Q: What chemical problem does this site pose?

A: The target, a WYL domain-containing protein from an unclassified Paenibacillus, presents strands bearing hydrophobic side chains among polar groups. An antibody Fv must cover the greasy surface without burying those groups unpaired. All structures and binding changes here are computed, and none is confirmed by measurement.

Q: Take these sequences, numbered sequentially along each chain.

Target: MEVSRYIGRTVEIIYLDRHNRFSQRTVVIKSAEGQRVHAYCLEQRGPRTFIIGNIMAVCPIRVGEVV

Starting design, the first incumbent: VH: QVQLQESGPGLVKPSETLSLTCTVSGGSMSSIYDWWGWIRQPPGKGLEWIGSISYSGIAHYNPSLKSRVTISVDTSKNQFSLKMNSMTAADTAVYYCAREFLVFDPSTREYLGPGIDYWGQGTLVTVSS VL: QSALTQPPSVSGAPGQRVAISCTGSSANLSPDMPAHWYQQLPRTAPKLLIYGGKFRASGVPDRFSGSQSGTSASLVITGLQPEDEADYFCQSTDASLIALVFGTGTKVTVL

Predicted structure:
């Protein structure tokens, strides 16, 4: 997966967390290194680290769309 | 209704690469809640999940097959594909393409592990000299 | 290594009730990773019957029902019909492998 192509972008993701729960989240991708993605989570209004292997789907939000 | 159709050769020689394509019709592939998967069934035996891919290209694979499997998607053609290297007689099976969907429980408002709501008709692949 | 265990076969007379179990582990069968059920008629692709442990797929008669408790799930067929003679598979997600997993399959025979 090429998460680096979304650095600086707002995306929607489907994420499988450490408690085996799926969620949809809206995040701003800040950086990607190794197996980790550093982002700002809009719902939680703070920084969040995601495990790349647990990101199940990504969709960039188009320019001009309101979340 | 979404329809899925497998295409590709029915006969593959040992050590060669299987290449299958699934064409999606009657609907769009563009949902983050869906994955496009491959499943196989040896004659008279059970079902084995091979892997799946999101429309944006995020793939997950059965760990026992991962070293020799690649799944790809081409949304402009409404297609996804399977490539499986180093085929042996043990790989003889009916190969299905399928749509996986993330389950939503409206009473709890939680997402649950995916099911499979559309299957292709299946294509028999025989590995024989 | 992930598989869901089902009995190899069950049988019943027309009109009777049969039940098919699907047994897993906390990694591959749970409230968050529920069982889904498929019917496979001879020489056909599987068809979704029950998803999320208990919800019937569109067009599935209400004589098919599903339930789940702990690491076990059950598919029940009441009012058994000759056309119900098929193979039945459960399926879930193994969270530790991030992989879909199928049950071993159950042949239903109508006597």
């Amino acid at each position: 997966m090429e998460v680096s192509r979304y650095i600086g972008r707002t995306v929607e993701i489907i994420y499988l967390d450490r408690h085996n729960r799926f969620s949809q989240r809206t995040v701003v991708i800040k950086s990607a290194e190794g197996q980790r993605v550093h982002a700002y989570c809009l719902e939680q209004r703070g920084p969040r680290t995601f495990i790349i292997g647990n990101i199940m789907a990504v969709c960039p939000i188009r320019v001009g769309e309101v979340v | 209704q979404v329809q899925l159709q497998e295409s590709g050769p029915g006969l593959v020689k040992p050590s060669e690469t299987l290449s299958l394509t699934c064409t999606v019709s009657g609907g769009s592939m563009s949902s983050i809640y869906d994955w496009w998967g491959w499943i196989r069934q040896p004659p008279g035996k059970g079902l084995e999940w091979i892997g799946s891919i999101s429309y944006s290209g995020i793939a997950h694979y059965n760990p026992s097959l991962k070293s020799r499997v690649t799944i790809s998607v081409d949304t402009s053609k409404n297609q996804f594909s399977l490539k499986m290297n180093s085929m042996t007689a043990a790989d003889t099976a009916v190969y299905y393409c399928a749509r996986e969907f993330l389950v939503f429980d409206p009473s709890t408002r939680e997402y649950l592990g995916p099911g499979i709501d559309y299957w292709g008709q299946g294509t028999l692949v025989t590995v024989s000299s | 290594q992930s598989a869901l265990t089902q009995p190899p076969s069950v049988s019943g007379a027309p009109g009777q009730r049969v039940a098919i179990s699907c047994t897993g582990s906390s990694a591959n069968l749970s409230p968050d990773m529920p069982a889904h059920w498929y019917q496979q008629l001879p020489r056909t692709a599987p068809k979704l019957l029950i998803y999320g442990g208990k919800f019937r797929a569109s067009g599935v008669p209400d004589r098919f029902s599903g339930s789940q408790s702990g690491t076990s799930a059950s598919l029940v067929i009441t009012g058994l019909q000759p056309e119900d003679e098929a193979d039945y598979f459960c399926q879930s997600t193994d969270a530790s492998l991030i992989a879909l997993v199928f049950g071993t399959g159950t042949k239903v025979t109508v006597l």

Is complex formation favoured or disfavoured by heavy-chain Trp35Met/Ile58Tyr/Leu102Ala?

A: Strongly disfavoured, in the prediction. Originally, CDR-H1 Trp35 and CDR-H2 Ile58 cover target Met56 and Ala57, while CDR-H3 Leu102 covers target Ile14 and Phe22. The pose now changes: Met35 meets target Arg45, Tyr58 hydrogen-bonds to target Gln44, and Ala102 has no stable partner. Disturbing so much hydrophobic packing probably unseats the antibody.

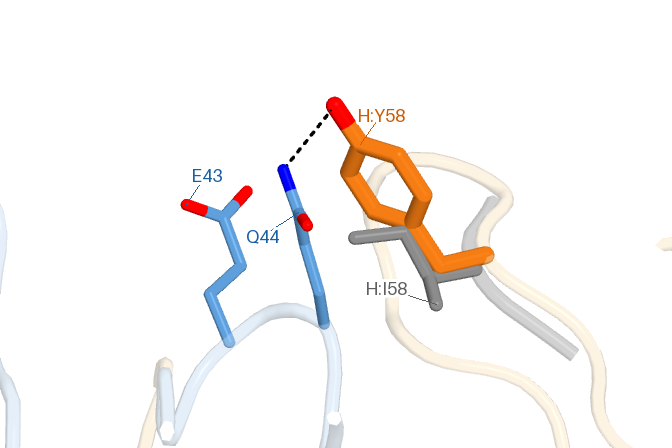
Heavy-chain Ile58Tyr near target Glu43 and Gln44, with the old binder overlaid on the new pose (old side chain gray, new orange, target blue). The close-ups each come from a single predicted structure, whose polar contacts are dashed; the description keeps to bonds found in a majority of the models.

Q: Tell me if heavy-chain His60Lys/Tyr111Phe/Gly115Met compromises binding.

A: It doesn't; predicted binding strengthens, making this the incumbent. In CDR-H2, His60 hydrogen-bonds to the target's Gly53 backbone, and the longer Lys also reaches the Ile55 backbone. In CDR-H3, Phe111 keeps target Phe22 and adds Gln24, while position 115 still lacks a steady contact. Heavy-chain Tyr33 also gains a hydrogen bond to target Gln24. The credit cannot be divided.

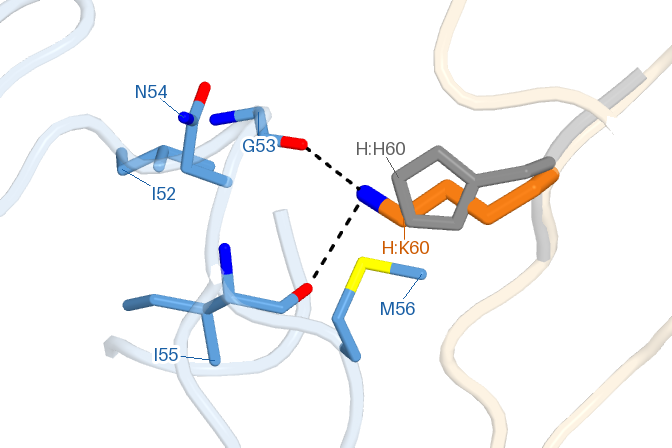
Heavy-chain His60Lys beside target Ile52 through Met56.

Q: Should heavy-chain Tyr55His/Glu110Asp/Gly113Arg be considered a gain-of-binding variant?

A: No, it loses much predicted binding. CDR-H2 His55 sits closer against target Cys59 and Asp110 gains a salt bridge to target Arg21, but Arg113 loses glycine's faint contact with target Phe22. Heavy-chain Lys60 also releases target Gly53, suggesting a disturbed fit that the salt bridge cannot repay.

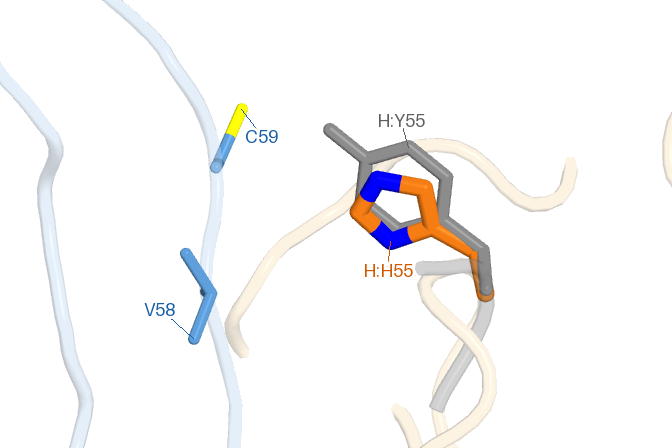
Heavy-chain Tyr55His beside target Val58 and Cys59.

Q: Is the complex favoured by heavy-chain Glu110Gln/Gly113Arg with light-chain Ile98Val?

A: It is predicted to be strongly disfavoured. Gln110 gains contact with target Arg21, but Arg113 again finds no partner. In CDR-L3, Ile98 rests on target Asn54 and Met56, whereas the shorter Val only grazes Met56. The bond from heavy-chain Lys60 to target Gly53 disappears again.

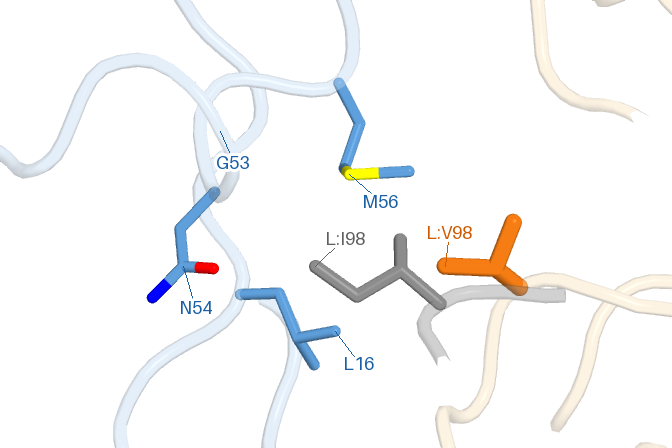
Light-chain Ile98Val near target Leu16, Gly53, Asn54 and Met56.

Q: Does heavy-chain Tyr33Gly/Lys60His/Gly113Asn compromise binding?

A: Yes, severely, as modelled. Gly33 gives up the CDR-H1 tyrosine's contacts with target Ile14 and Gln24, and His60 loses the bond to target Ile55. Asn113 does lie against target Phe22, yet every replacement of Gly113 accompanies a large loss. The loop may need glycine's flexibility, though no design isolates this.

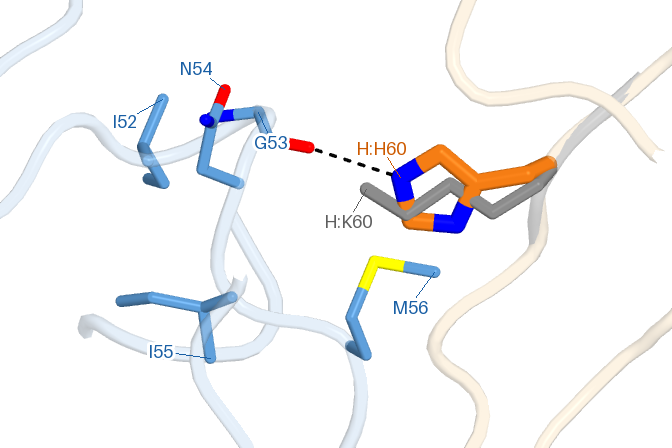
Heavy-chain Lys60His beside target Ile52 through Met56.

Q: Is heavy-chain Ser54Arg a gain-of-binding variant?

A: No, predicted binding falls sharply, and no reliable pose emerges. Ser54 in CDR-H2 sits against target Ala57, where there is probably too little room for a long, charged side chain.

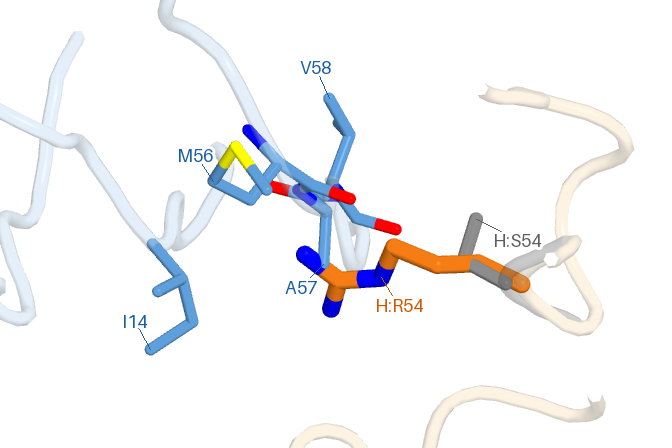
Heavy-chain Ser54Arg overlaid on the earlier pose, near target Ile14, Met56, Ala57 and Val58.

Q: Is complex formation favoured or disfavoured by light-chain Thr93Phe?

A: Favoured, by prediction, and it becomes the incumbent. Thr93 in CDR-L3 hardly reaches target Phe22, whereas Phe spans target Leu16, Phe22 and Met56. The ring appears to fill a hydrophobic gap, outweighing light-chain Met33's lost contact with target Leu16.

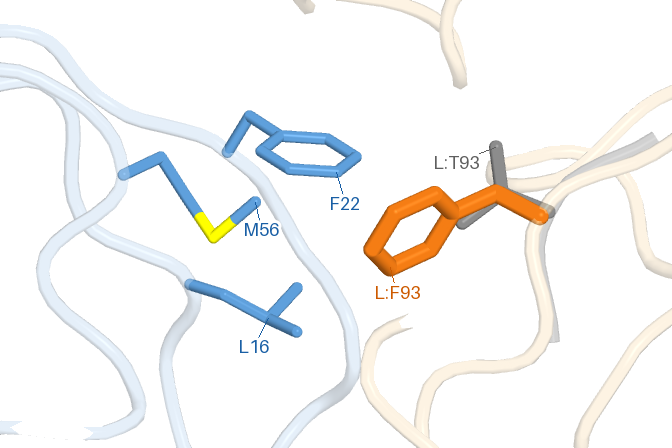
Light-chain Thr93Phe among target Leu16, Phe22 and Met56.

Q: Tell me if heavy-chain Tyr33Pro/Trp35Tyr/Ser54Asn compromises binding.

A: Yes, predicted binding is badly compromised, with no dependable pose. The original residues together cover target Ile14, Gln24, Met56 and Ala57. Proline may distort CDR-H1, or Asn may crowd target Ala57, but the causes are inseparable.

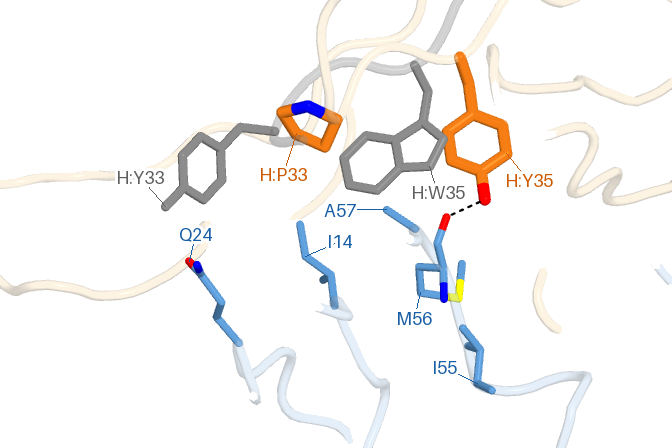
Heavy-chain Trp35Tyr and Tyr33Pro with target Ile14, Gln24, Ile55, Met56 and Ala57.

Q: Should heavy-chain Tyr55Arg/Ile58Asn/Phe111Ala count as gain-of-binding?

A: No, the computed loss is large. Arg55, like Tyr, only brushes target Cys59. Asn58 trades packing across target Met56, Ala57 and Val58 for backbone hydrogen bonds to Ile55 and Met56. Ala111 keeps target Phe22 but drops Ser23 and Gln24. The new bonds apparently cannot replace the lost packing.

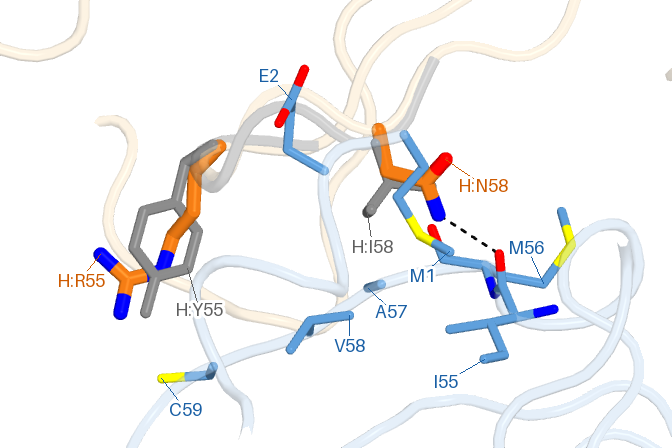
Heavy-chain Ile58Asn and Tyr55Arg near target Met1, Glu2 and Ile55 through Cys59.

Q: Is the complex favoured or disfavoured by heavy-chain Ser107Arg/Phe111Tyr with light-chain Asp32His?

A: Neither; predicted formation is essentially unaffected, so the incumbent stays. Position 107 makes no lasting contact either way. Tyr111 hydrogen-bonds to target Gln24 where Phe packs, and CDR-L1 His32 adds a hydrogen bond to its existing partner, target Arg21. Such bonds may merely replace bonds to water.

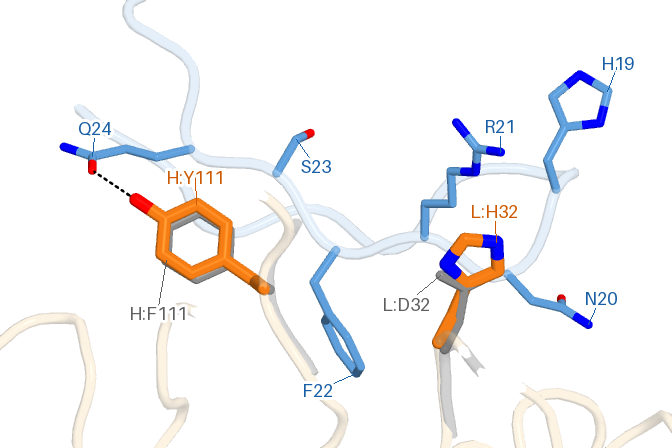
Heavy-chain Phe111Tyr and light-chain Asp32His beside target His19 through Gln24.

Q: Does heavy-chain Trp35Phe/Pro106Ser with light-chain Asp32His compromise binding?

A: No, modelled binding is intact but no better. Phe35 keeps target Met56 and Ala57, losing Ile14 and tryptophan's hydrogen bond to the Met56 backbone. His32 again bonds to target Arg21, and position 106 stays uninvolved.

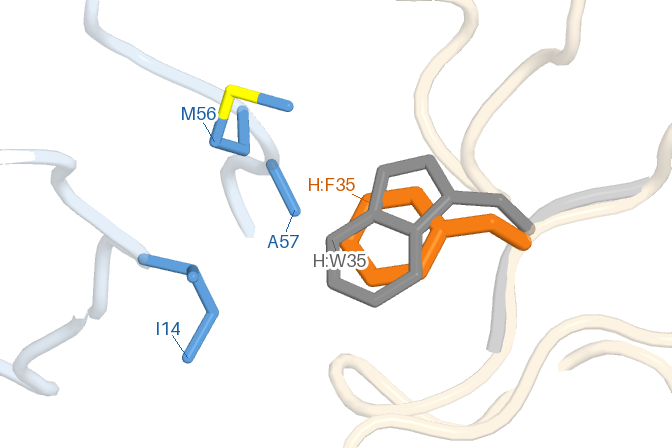
Heavy-chain Trp35Phe beside target Ile14, Met56 and Ala57.

Q: Is heavy-chain Tyr55Arg/Ile58Val with light-chain Phe93Lys a gain-of-binding variant?

A: No, predicted binding drops steeply and the pose becomes uncertain. Val shortens a side chain lying along the target's strand, Arg replaces a marginal contact, and Lys brings charge where Phe meets target Leu16, Phe22 and Met56. Burying that charge is a plausible cost.

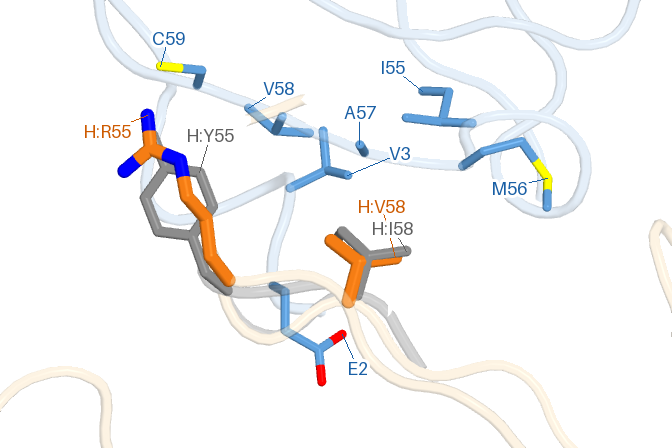
Heavy-chain Ile58Val and Tyr55Arg overlaid on the earlier pose, near target Glu2, Val3 and Ile55 through Cys59.

Q: Is the complex favoured by heavy-chain Trp35Phe alone?

A: Predicted formation is about unchanged, and the incumbent stands. The smaller ring still covers target Met56 and Ala57, so tryptophan's hydrogen bond and reach to target Ile14 seem dispensable.

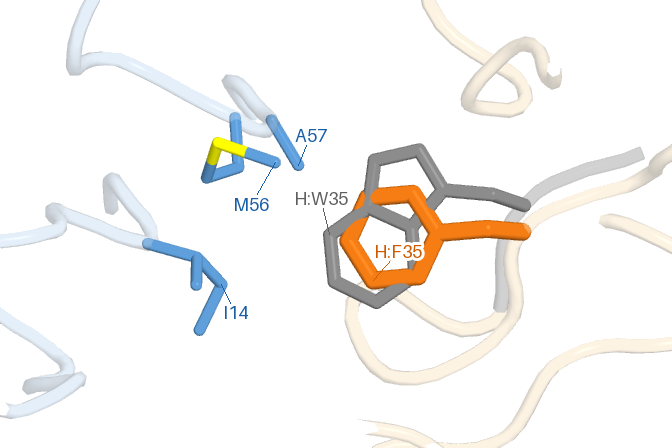
Heavy-chain Trp35Phe with target Ile14, Met56 and Ala57.

Q: Tell me if heavy-chain Trp35Phe/Lys60Phe with light-chain Phe93Ile compromises binding.

A: Yes, predicted binding weakens. Phe60 touches target Met56 but cannot donate lysine's hydrogen bonds, and Ile93 retains only target Phe22. Since Trp35Phe alone is neutral, these two are the likelier causes.

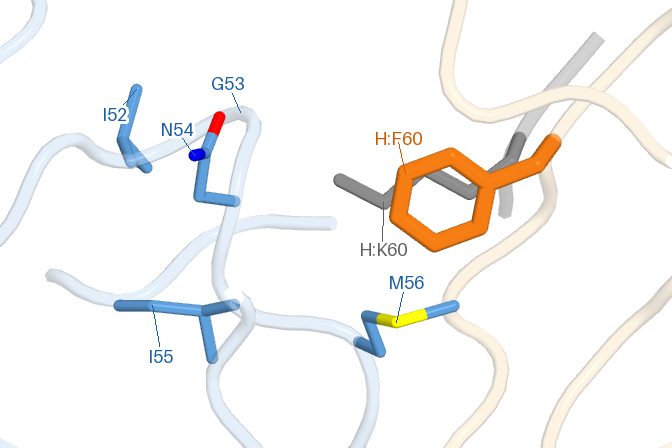
Heavy-chain Lys60Phe beside target Ile52 through Met56.

Q: Should heavy-chain Trp35Phe/Ser54Ala/Pro114Ile be considered gain-of-binding?

A: Yes, it gains predicted binding and becomes the incumbent. Phe35 behaves as before, Ala54 keeps target Ala57, and CDR-H3 Ile114 keeps target Phe22. A closer nonpolar fit is possible, but the contacts do not explain the gain.

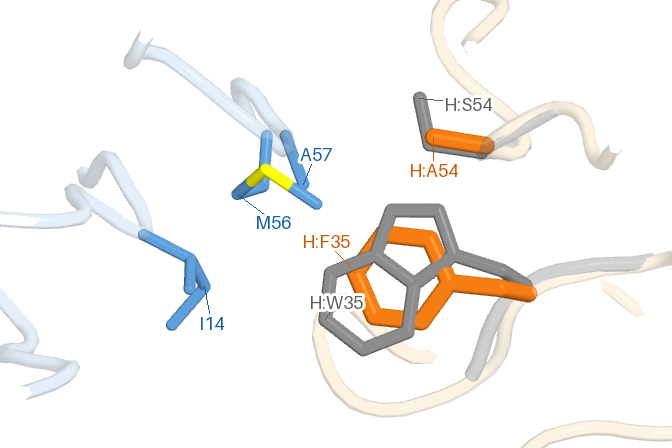
Heavy-chain Trp35Phe and Ser54Ala near target Ile14, Met56 and Ala57.

Q: Is complex formation favoured or disfavoured by heavy-chain Tyr33His?

A: Neither, as computed, so Tyr stays. His keeps the hydrogen bond to target Gln24 while losing the packing on Ile14, suggesting that packing is expendable.

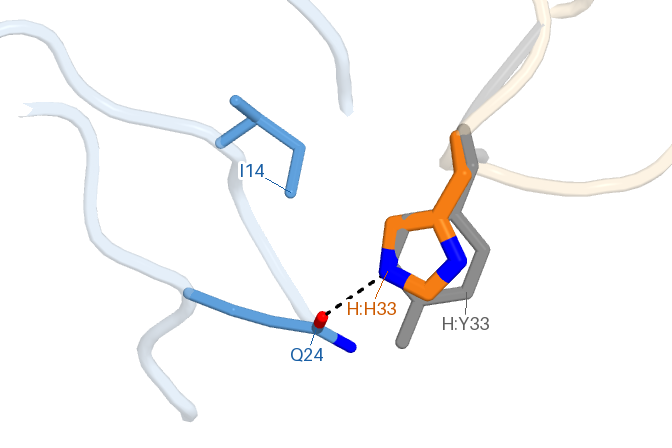
Heavy-chain Tyr33His beside target Ile14 and Gln24.

Q: Which design is best overall?

A: The one carrying heavy-chain Trp35Phe/Ser54Ala/His60Lys/Tyr111Phe/Pro114Ile/Gly115Met and light-chain Thr93Phe. It is predicted to bind far better than the start, with a confidently modelled interface.

Final design: VH: QVQLQESGPGLVKPSETLSLTCTVSGGSMSSIYDFWGWIRQPPGKGLEWIGSIAYSGIAKYNPSLKSRVTISVDTSKNQFSLKMNSMTAADTAVYYCAREFLVFDPSTREFLGIMIDYWGQGTLVTVSS VL: QSALTQPPSVSGAPGQRVAISCTGSSANLSPDMPAHWYQQLPRTAPKLLIYGGKFRASGVPDRFSGSQSGTSASLVITGLQPEDEADYFCQSFDASLIALVFGTGTKVTVL

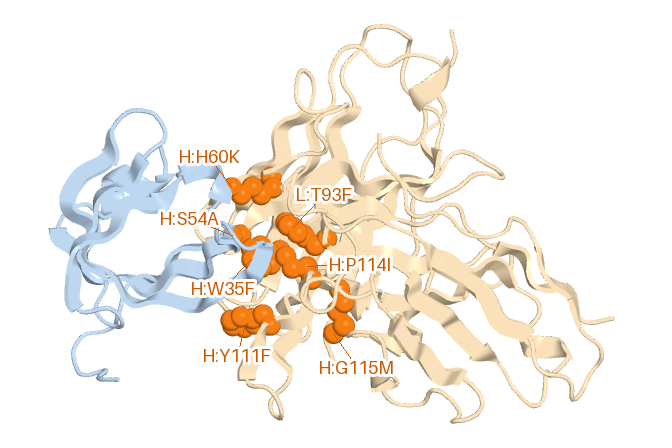
The whole final complex, target pale blue and binder pale orange, with side chains differing from the start as orange spheres.

Q: What does this target want from a binder?

A: The predictions favour hydrophobic cover over target Ile14, Phe22, Met56 and Ala57. That means Phe at light-chain 93, Phe or Trp at heavy-chain 35, and a small residue at heavy-chain 54. With less isolated evidence, they favour heavy-chain Ile58, Leu102 and Ile114, light-chain Ile98, and an aromatic ring at heavy-chain 111. For polar partners, they favour heavy-chain Lys60 against the target's backbone and Tyr or His at heavy-chain 33 facing target Gln24.

They argue against Arg at heavy-chain 54 and, from combined substitutions only, against charge at light-chain 93, trimming the hydrophobic contacts, or replacing heavy-chain Tyr55 or Gly113. Extra polar bonds to target Arg21 bring no predicted benefit in these designs.